The target, 8-oxo-dGTP diphosphatase from Raoultibacter: MASEQAIVTVLCMVYKDDEILLQDRVAENWPGVTFPGGHVERGESFVEAVKREIWEETGLTIEHPRLCGVKQFQSEEDERYIALLFKTSEFSGELSSSAEGKMRWIKRGDIDSYPLVPDFRELLAVFDSDELQEFMYRTGKEGNSWFELH

The starting nanobody, numbered sequentially along its chain: QVQLQESGGGLVQAGGSLRLSCAASGRISGFLQMGWFRQAPGKEREFVAAVDSVGDTTYYADSVKGRFTISRDNAKNTVFLQMNSLKPEDTAVYYCAGPGLDAFGDGFKDSDYWGKGTQVTVSS

The predicted pose of the binder on its target:
């Protein structure tokens, strides 16, 4: 019976109109805006995880997150790294005071004015597509890596 | 395992220039970003500059924009930081970092690689 070690995470695109809620990771960490999310806990459902992570990071309570794709790759330690991609425009509450310096509502037309984490636009394309389902990193025999959209 | 070693630090007058190098003992071609951080005495470590896997996209802290330039040479497994117009507030230990892949796109995980650091001192 074959099995592998896995790391399972969730990411969520919370949006309203033409704005997306993104995390701005400047100054203290590597730069770039990215989607909020985190690890799925032992015994937790994926929907529970994404609701919990968004509440913890932003103070918002989201409803009806829809699974819209997956990001995955094999880590250097041969673990299956999985990010389940959810999206929703249904939320209540307001950004917490701890989130105000880290979370931003960013208009889609303004994304290029921000530093972006690597391959952010390609991941966003999966969130936005009815046809794309997967973003993956593939590693070649020479140790090089590239992304594929499927 | 990749090990990172910085060089090129030293003492320089304000307004001067230094070029830092970060040599890796293994391949860095699979890292999505490589970068430099710095830590002054009594302060927290702060981000300085980063460059993507192919060397096309660069990022800089506001305090160094226009003065510092990051580049990478994957064939030589080396990352560079050209520092011009140096100021006394640039005095710090400079660290090279090379994160691995992760699902969050920040490149960091438990096995992130950090160099030992090189001292840069800018005198007035």
């Amino acid at each position: 019976m074959a099995s592998e070690q896995a790391i399972v995470t969730v990411l969520c695109m919370v949006y309203k109109d033409d704005e997306i809620l993104l995390q701005d990771r400047v100054a203290e960490n590597w730069p770039g805006v990215t989607f909020p999310g985190g690890h799925v806990e032992r015994g937790e459902s994926f929907v529970e995880a994404v609701k919990r992570e968004i509440w913890e990071e932003t103070g918002l309570t989201i409803e009806h997150p829809r699974l819209c794709g997956v990001k995955q790759f094999q880590s250097e330690e041969d673990e299956r790294y999985i990010a389940l991609l959810f999206k929703t425009s249904e939320f209540s509450g307001e950004l917490s005071s701890s989130a105000e310096g880290k979370m931003r509502w960013i208009k889609r037309g303004d994304i290029d004015s921000y530093p972006l984490v690597p391959d952010f636009r390609e991941l966003l394309a999966v969130f936005d597509s009815d046809e794309l389902q997967e973003f993956m990193y593939r590693t070649g025999k020479e140790g090089n890596s590239w992304f594929e959209l499927h | 395992q990749v090990q990172l070693q910085e060089s090129g630090g030293g003492l320089v007058q304000a307004g001067g220039s230094l070029r830092l190098s970060c040599a890796a003992s293994g391949r860095i071609s699979g890292f999505l970003q490589m970068g430099w951080f710095r830590q002054a005495p009594g302060k927290e470590r702060e981000f300085v500059a980063a460059v993507d896997s192919v060397g096309d996209t660069t990022y800089y802290a506001d305090s160094v924009k226009g003065r510092f330039t990051i580049s990478r040479d994957n064939a030589k497994n080396t990352v560079f930081l050209q520092m011009n117009s140096l100021k006394p507030e640039d005095t710090a230990v400079y660290y090279c970092a090379g994160p691995g892949l992760d699902a969050f796109g920040d490149g960091f995980k438990d096995s992130d690689y950090w160099g030992k650091g090189t001292q840069v001192t800018v005198s007035s």

The site combined target loops bearing W30, P31 and P115 to P118 with strands bearing K71, F73, Y81 and Y137. Binder residues Q33, F37, A50, A97 and P99 surrounded target W30, while binder L32 and L101 lay against target Y137. Nothing was measured in a laboratory: every structure and outcome was computed. Each trial modified the reference, the best design up to that point.

Trial 1 made D102→R, S111→Y and Y113→F in CDR3. D102 had rested on target Y81, Y113 had hydrogen-bonded to target E76, and S111 had no steady partner. Predicted binding was reduced. No reliable pose emerged, so contacts could not explain why.

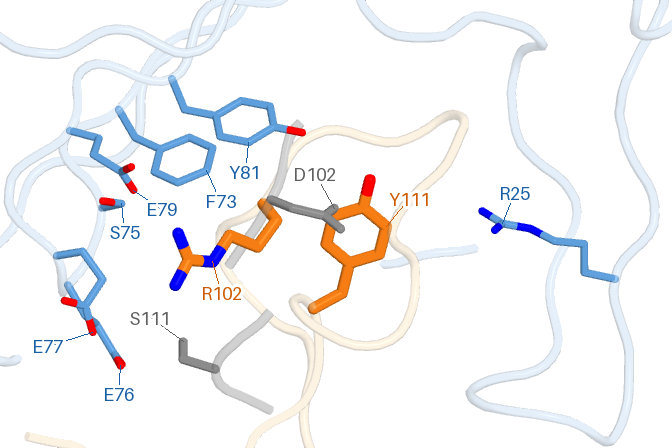
D102→R and S111→Y near target E76 and Y81, with old side chains gray, new ones orange and target residues blue. Throughout, dashed lines are the polar contacts of just the one model drawn; some don't hold up in repeat predictions, and the text doesn't count them.

Trial 2 combined F31→N, G35→V and F104→I. F31 had no steady contact, G35 had grazed target W30, and the F104 backbone had hydrogen-bonded to target T34. Computed binding went down, and the pose was again too uncertain to interpret.

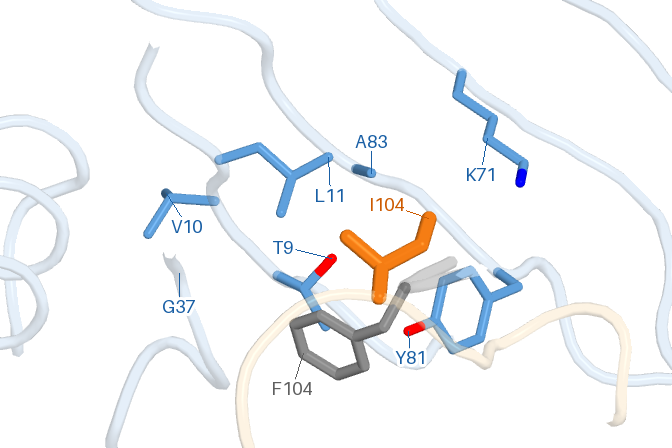
F104→I near target L11, K71 and Y81.

Trial 3 paired D102→E, against target Y81, with F108→S, at an unengaged CDR3 position. Predicted binding improved, making this the reference. The pose shifted, with E102 still against target Y81 and S108 brushing target H39. The longer acid or the removal of a bulky ring may have let the loop settle differently.

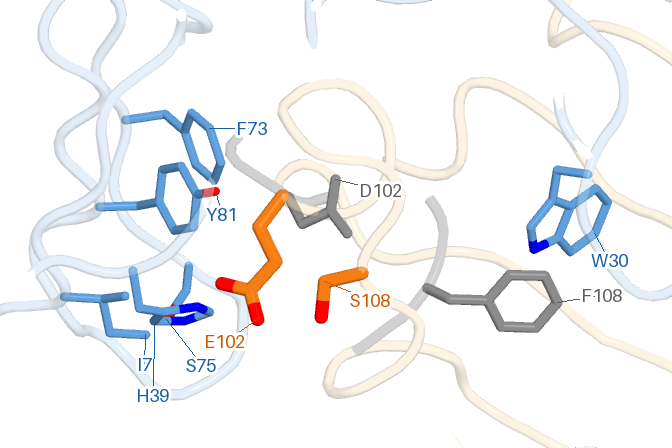
D102→E and F108→S near target Y81 and H39.

Trial 4 introduced D112→F and Y113→F in CDR3. D112 had hydrogen-bonded to target W30, and Y113 had skimmed target E76 and E77. Computed binding fell. F112 lay against target W30, but binder A97 lost that residue and binder Y59 lost target P31, suggesting that the new packing disturbed the old.

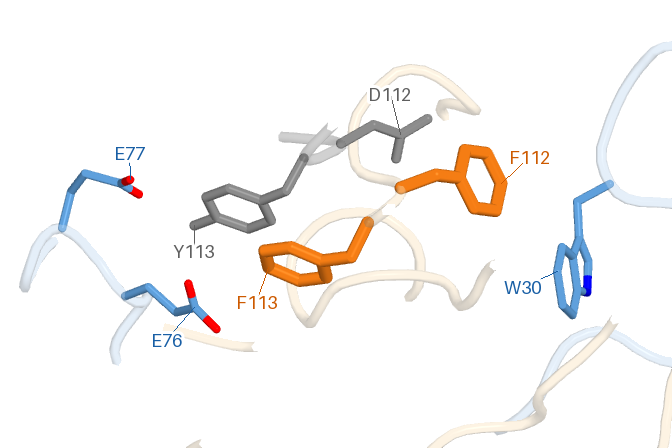
D112→F and Y113→F near target W30, E76 and E77.

Trial 5 made L101→Y and A103→H in CDR3, where L101 had contacted target F73 and Y137 and A103 had grazed target R25. Predicted binding was reduced. Y101 reached target F73, S75, Y81 and the E76 backbone but left Y137. Leucine perhaps fitted better between the two aromatic rings.

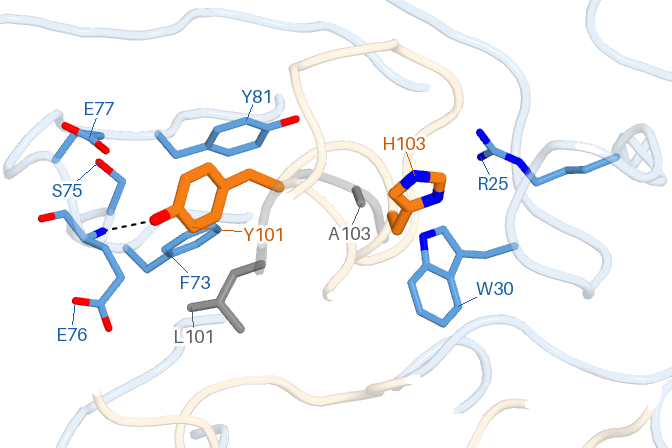
L101→Y and A103→H near target R25, F73 and Y81.

Trial 6 brought S53→R and V54→T to CDR2 positions without steady contacts. Computed binding went up, and both entered the reference. R53 formed a salt bridge with target D119 while T54 stayed unengaged, so the long, positive arginine was the likelier contributor.

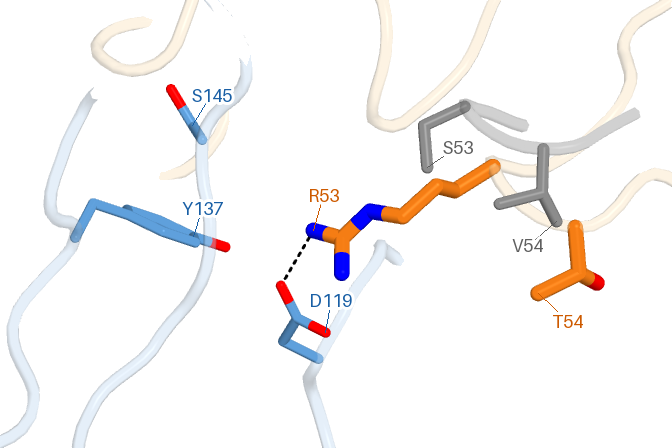
S53→R and V54→T near target D119, Y137 and S145.

Trial 7 joined G107→D, at a free CDR3 position, with D112→I, replacing a hydrogen-bond partner of target W30. Predicted binding was essentially unchanged, and the reference stood. D107 found no partner, while I112 met target A27 and E28. New packing may have offset the lost bond.

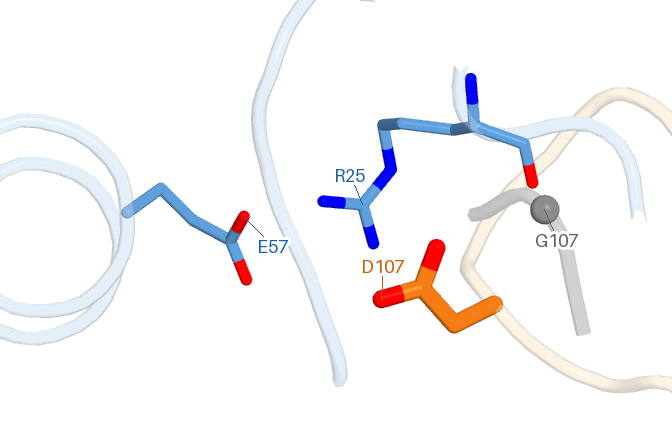
G107→D near target R25 and E57.

Trial 8 tested I28→L in CDR1 with F104→S. I28 had touched target G143, while F104 had contacted target P118 and bonded through its backbone to target K71. Computed binding dropped. S104 hydrogen-bonded to target K71 and Y137, but the pose shifted, separating binder F47 and Y59 from target P31. The added polar contacts apparently did not repay the lost packing.

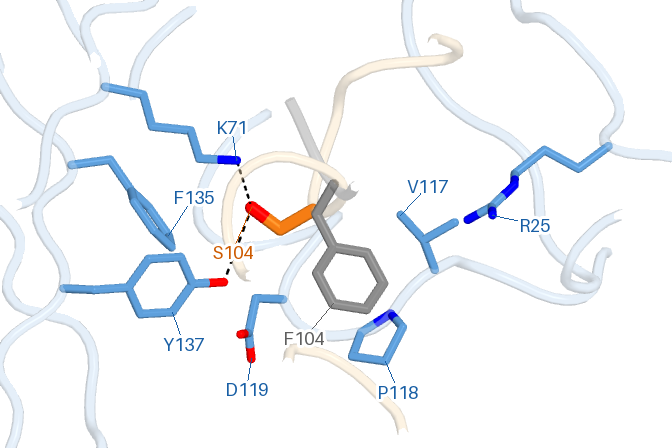
F104→S near target K71, P118 and Y137.

Trial 9 made L32→Y in CDR1 and A97→V in CDR3. L32 had lain against target P118 and Y137, and A97 against target W30. Predicted binding was greatly reduced. V97 kept its contact but Y32 had no steady partner, suggesting that the ring did not fit the space leucine had filled.

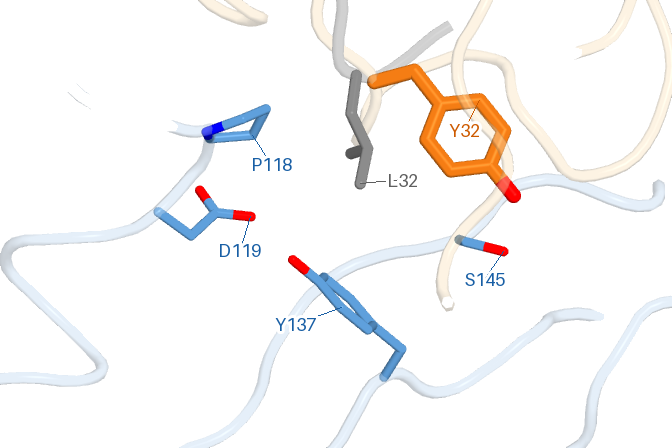
L32→Y near target P118 and Y137.

Trial 10 combined R27→H in CDR1 with D112→N. R27 had brushed target E76, T139 and G143, and D112 had bonded to target W30. Computed binding stayed about level, so neither was kept. H27 rested on target E142 and G143, and N112 preserved the hydrogen bond, which apparently needed no charge.

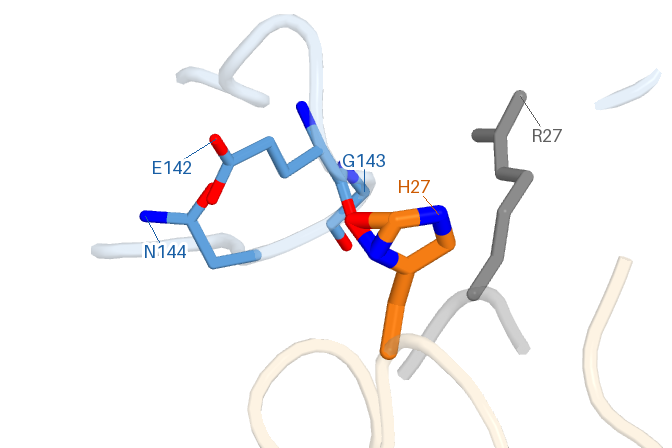
R27→H near target E142, G143 and N144, with the old binder laid onto the new pose.

Trial 11 made L32→T, against target P118 and Y137, and D112→E, at the hydrogen bond to target W30. The pair reduced predicted binding. T32 retained both neighbours, E112 disengaged, and binder F104 lost its backbone bond to target K71. Since trial 7 had tolerated losing the D112 bond, threonine's smaller nonpolar surface was a plausible cause.

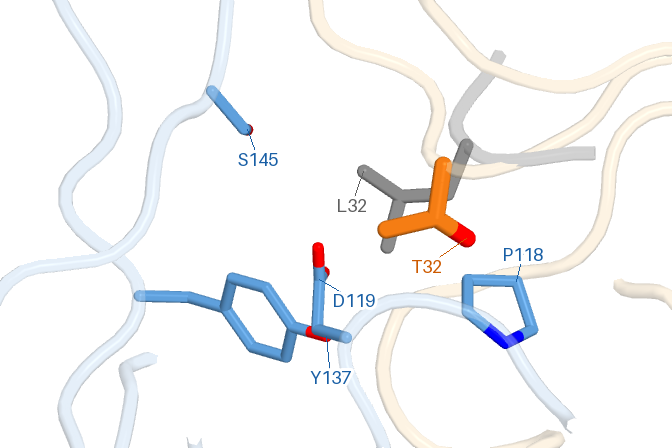
L32→T near target P118 and Y137.

Trial 12 introduced I28→G, Q33→A and D112→I. I28 had contacted target G143, Q33 had touched target W30 and P118, and D112 had bonded to that same tryptophan. Computed binding rose, and all three were carried forward. A33 and I112 lay against target W30, as did binder F104, while R53 bonded to the backbone of target S145. A less polar surround may have suited the tryptophan, although no substitution was isolated.

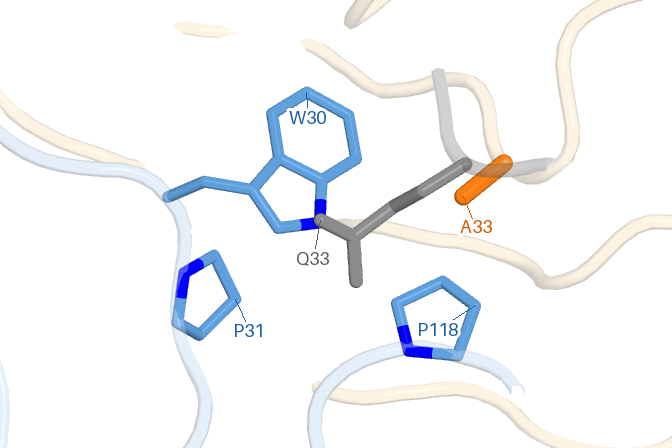
Q33→A near target W30, P31 and P118.

Trial 13 made G28→E, R53→G and S108→K. G28 and S108 had grazed target E76 and E100 respectively, and R53 had held the backbone of target S145. Computed binding went down sharply. K108 gained a salt bridge with target E100, but G53 had no steady contact and E28 only skimmed target G143. Losing the arginine may have outweighed the new charge pair.

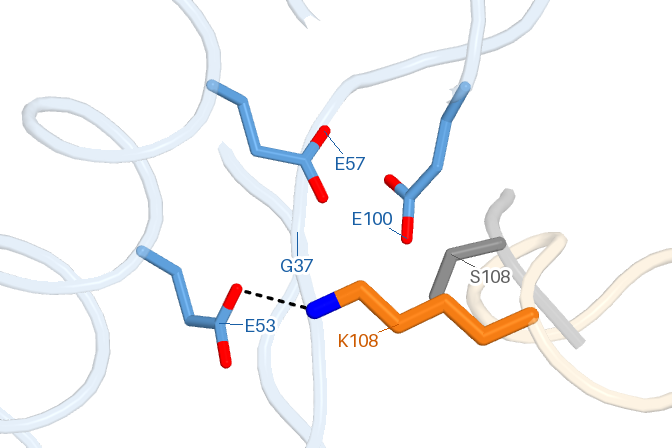
S108→K near target E53, E57 and E100.

Trial 14 paired F104→L with G105→E in CDR3. F104 had engaged target W30, V117, P118 and K71, whereas G105 had only brushed target L11, K71 and Y81. Predicted binding improved, giving a new reference. L104 retained target W30 and P118, and E105 lay against target F73 and Y81 while forming a salt bridge with K71. Glutamate plausibly filled vacant space and matched the lysine's charge. Binder R27 and G28 also gained bonds to the target backbone at K141 and E142.

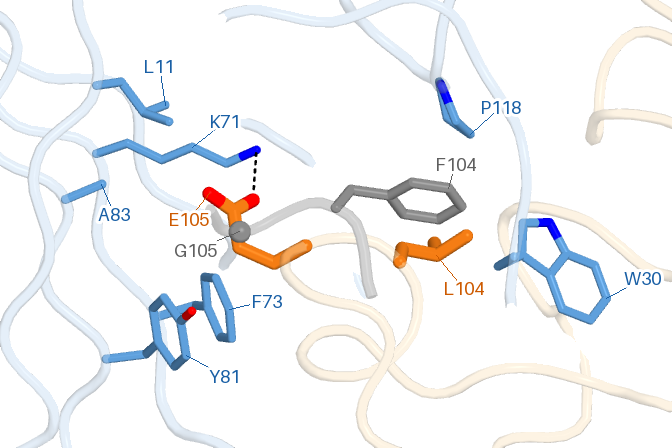
F104→L and G105→E near target W30, K71, Y81 and P118.

Trial 15 tested L32→A and I112→V. L32 had contacted target P118 and Y137, and I112 by then only grazed target W30. Predicted binding was reduced. A32 no longer reached target Y137 and V112 disengaged, suggesting that the shorter side chains left gaps.

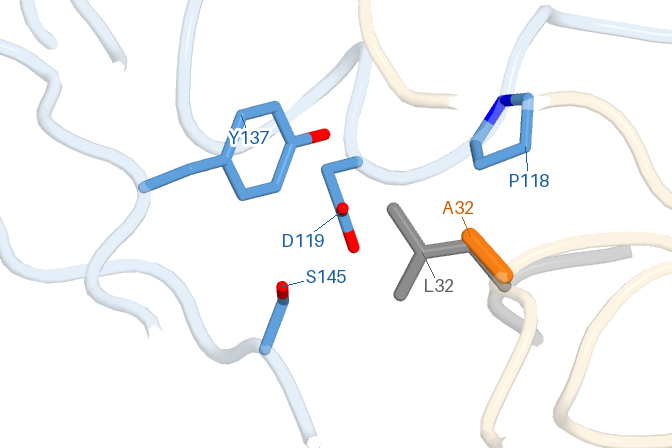
L32→A near target P118 and Y137.

Trial 16 made G28→L and E105→F, replacing a backbone partner of target E142 and the salt-bridge partner of target K71. Computed binding fell steeply. F105 spread across target T9, K71, F73, Y81 and A83, but the pose shifted, L28 found no partner, and CDR1 lost its bonds to target K141, E142 and N144. Broader packing seemingly could not replace these polar interactions.

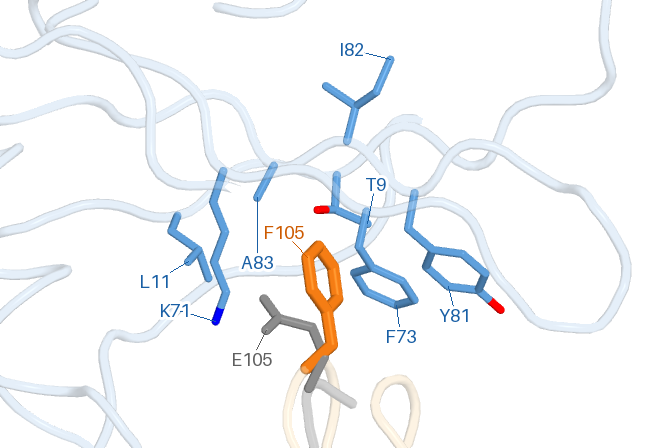
E105→F near target K71, F73 and Y81.

Trial 17 combined G30→L and M34→A in CDR1 with Y59→D in CDR2. The G30 backbone had bonded to target N144, and M34 had brushed target W30. Y59 had covered target P31, G32 and P115 and bonded to the L116 backbone. A large reduction in predicted binding followed. L30 disengaged and D59 kept only target P115, probably because a short acid could not cover the prolines as a ring had.

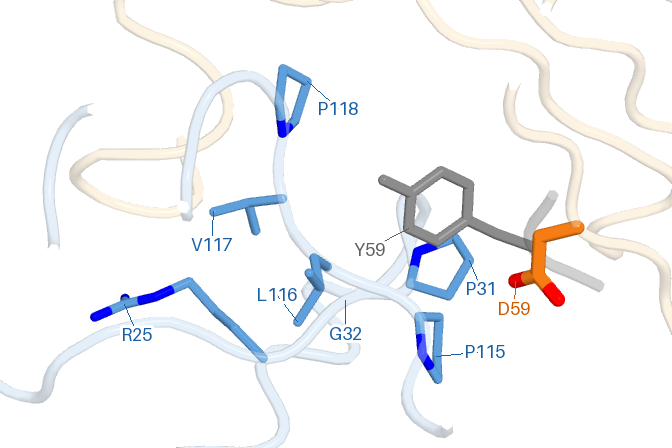
Y59→D near target P31, P115 and L116.

Trial 18 made L101→P and S111→F. L101 had rested on target F73, Y137 and S145, and S111 had grazed target E76. Computed binding went far down. P101 lost target S145, F111 found no partner, and binder G28 and G30 lost their backbone bonds. Proline's rigid backbone may have distorted CDR3 and displaced neighbouring CDR1.

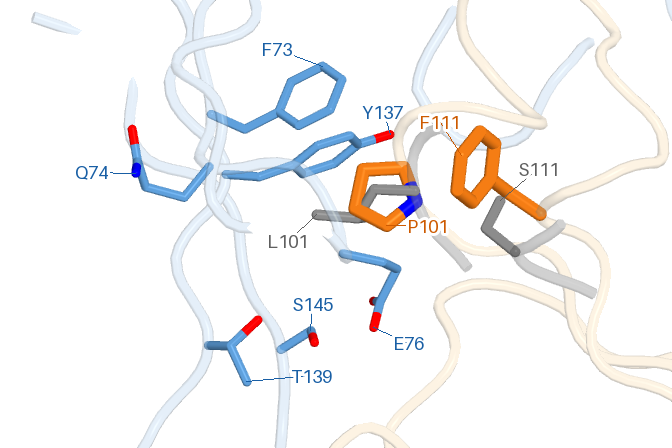
L101→P and S111→F near target F73, E76, Y137 and S145.

The best design came from trial 14 and carried I28→G, Q33→A, S53→R, V54→T, D102→E, F104→L, G105→E, F108→S and D112→I. Its interface was confidently modelled, and its predicted binding was greatly improved over the start.

Its sequence: QVQLQESGGGLVQAGGSLRLSCAASGRGSGFLAMGWFRQAPGKEREFVAAVDRTGDTTYYADSVKGRFTISRDNAKNTVFLQMNSLKPEDTAVYYCAGPGLEALEDGSKDSIYWGKGTQVTVSS

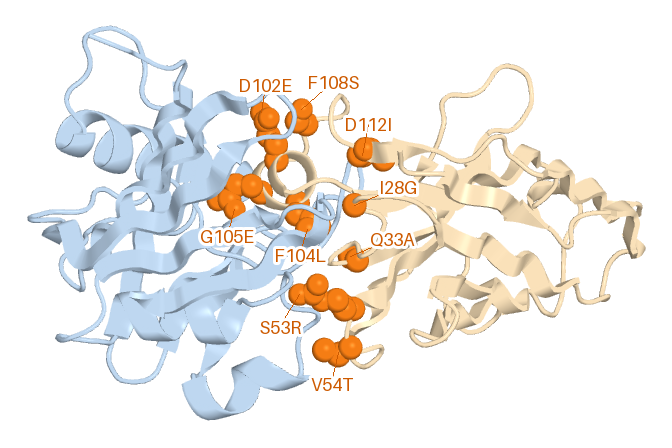
The final complex, with the target pale blue, the binder pale orange and side chains differing from the start as orange spheres.

Because substitutions came in groups, preferences at single positions remained inferences. The predictions favored a nonpolar enclosure for target W30, built from binder A33, F37, A50, A97, P99 and L104, with the rings of binder F47 and Y59 over target P31. They favored leucines at binder positions 32 and 101, against target P118, Y137 and F73. Around this core, they favored glutamate at 105 facing target K71, arginine at 53 within reach of target D119 or S145, and glycines at 28 and 30 for backbone bonds to target E142 and N144. The changes to avoid were resizing those two leucines, putting small polar residues at 59 or 104, and adding bulk at the expense of established hydrogen bonds or salt bridges.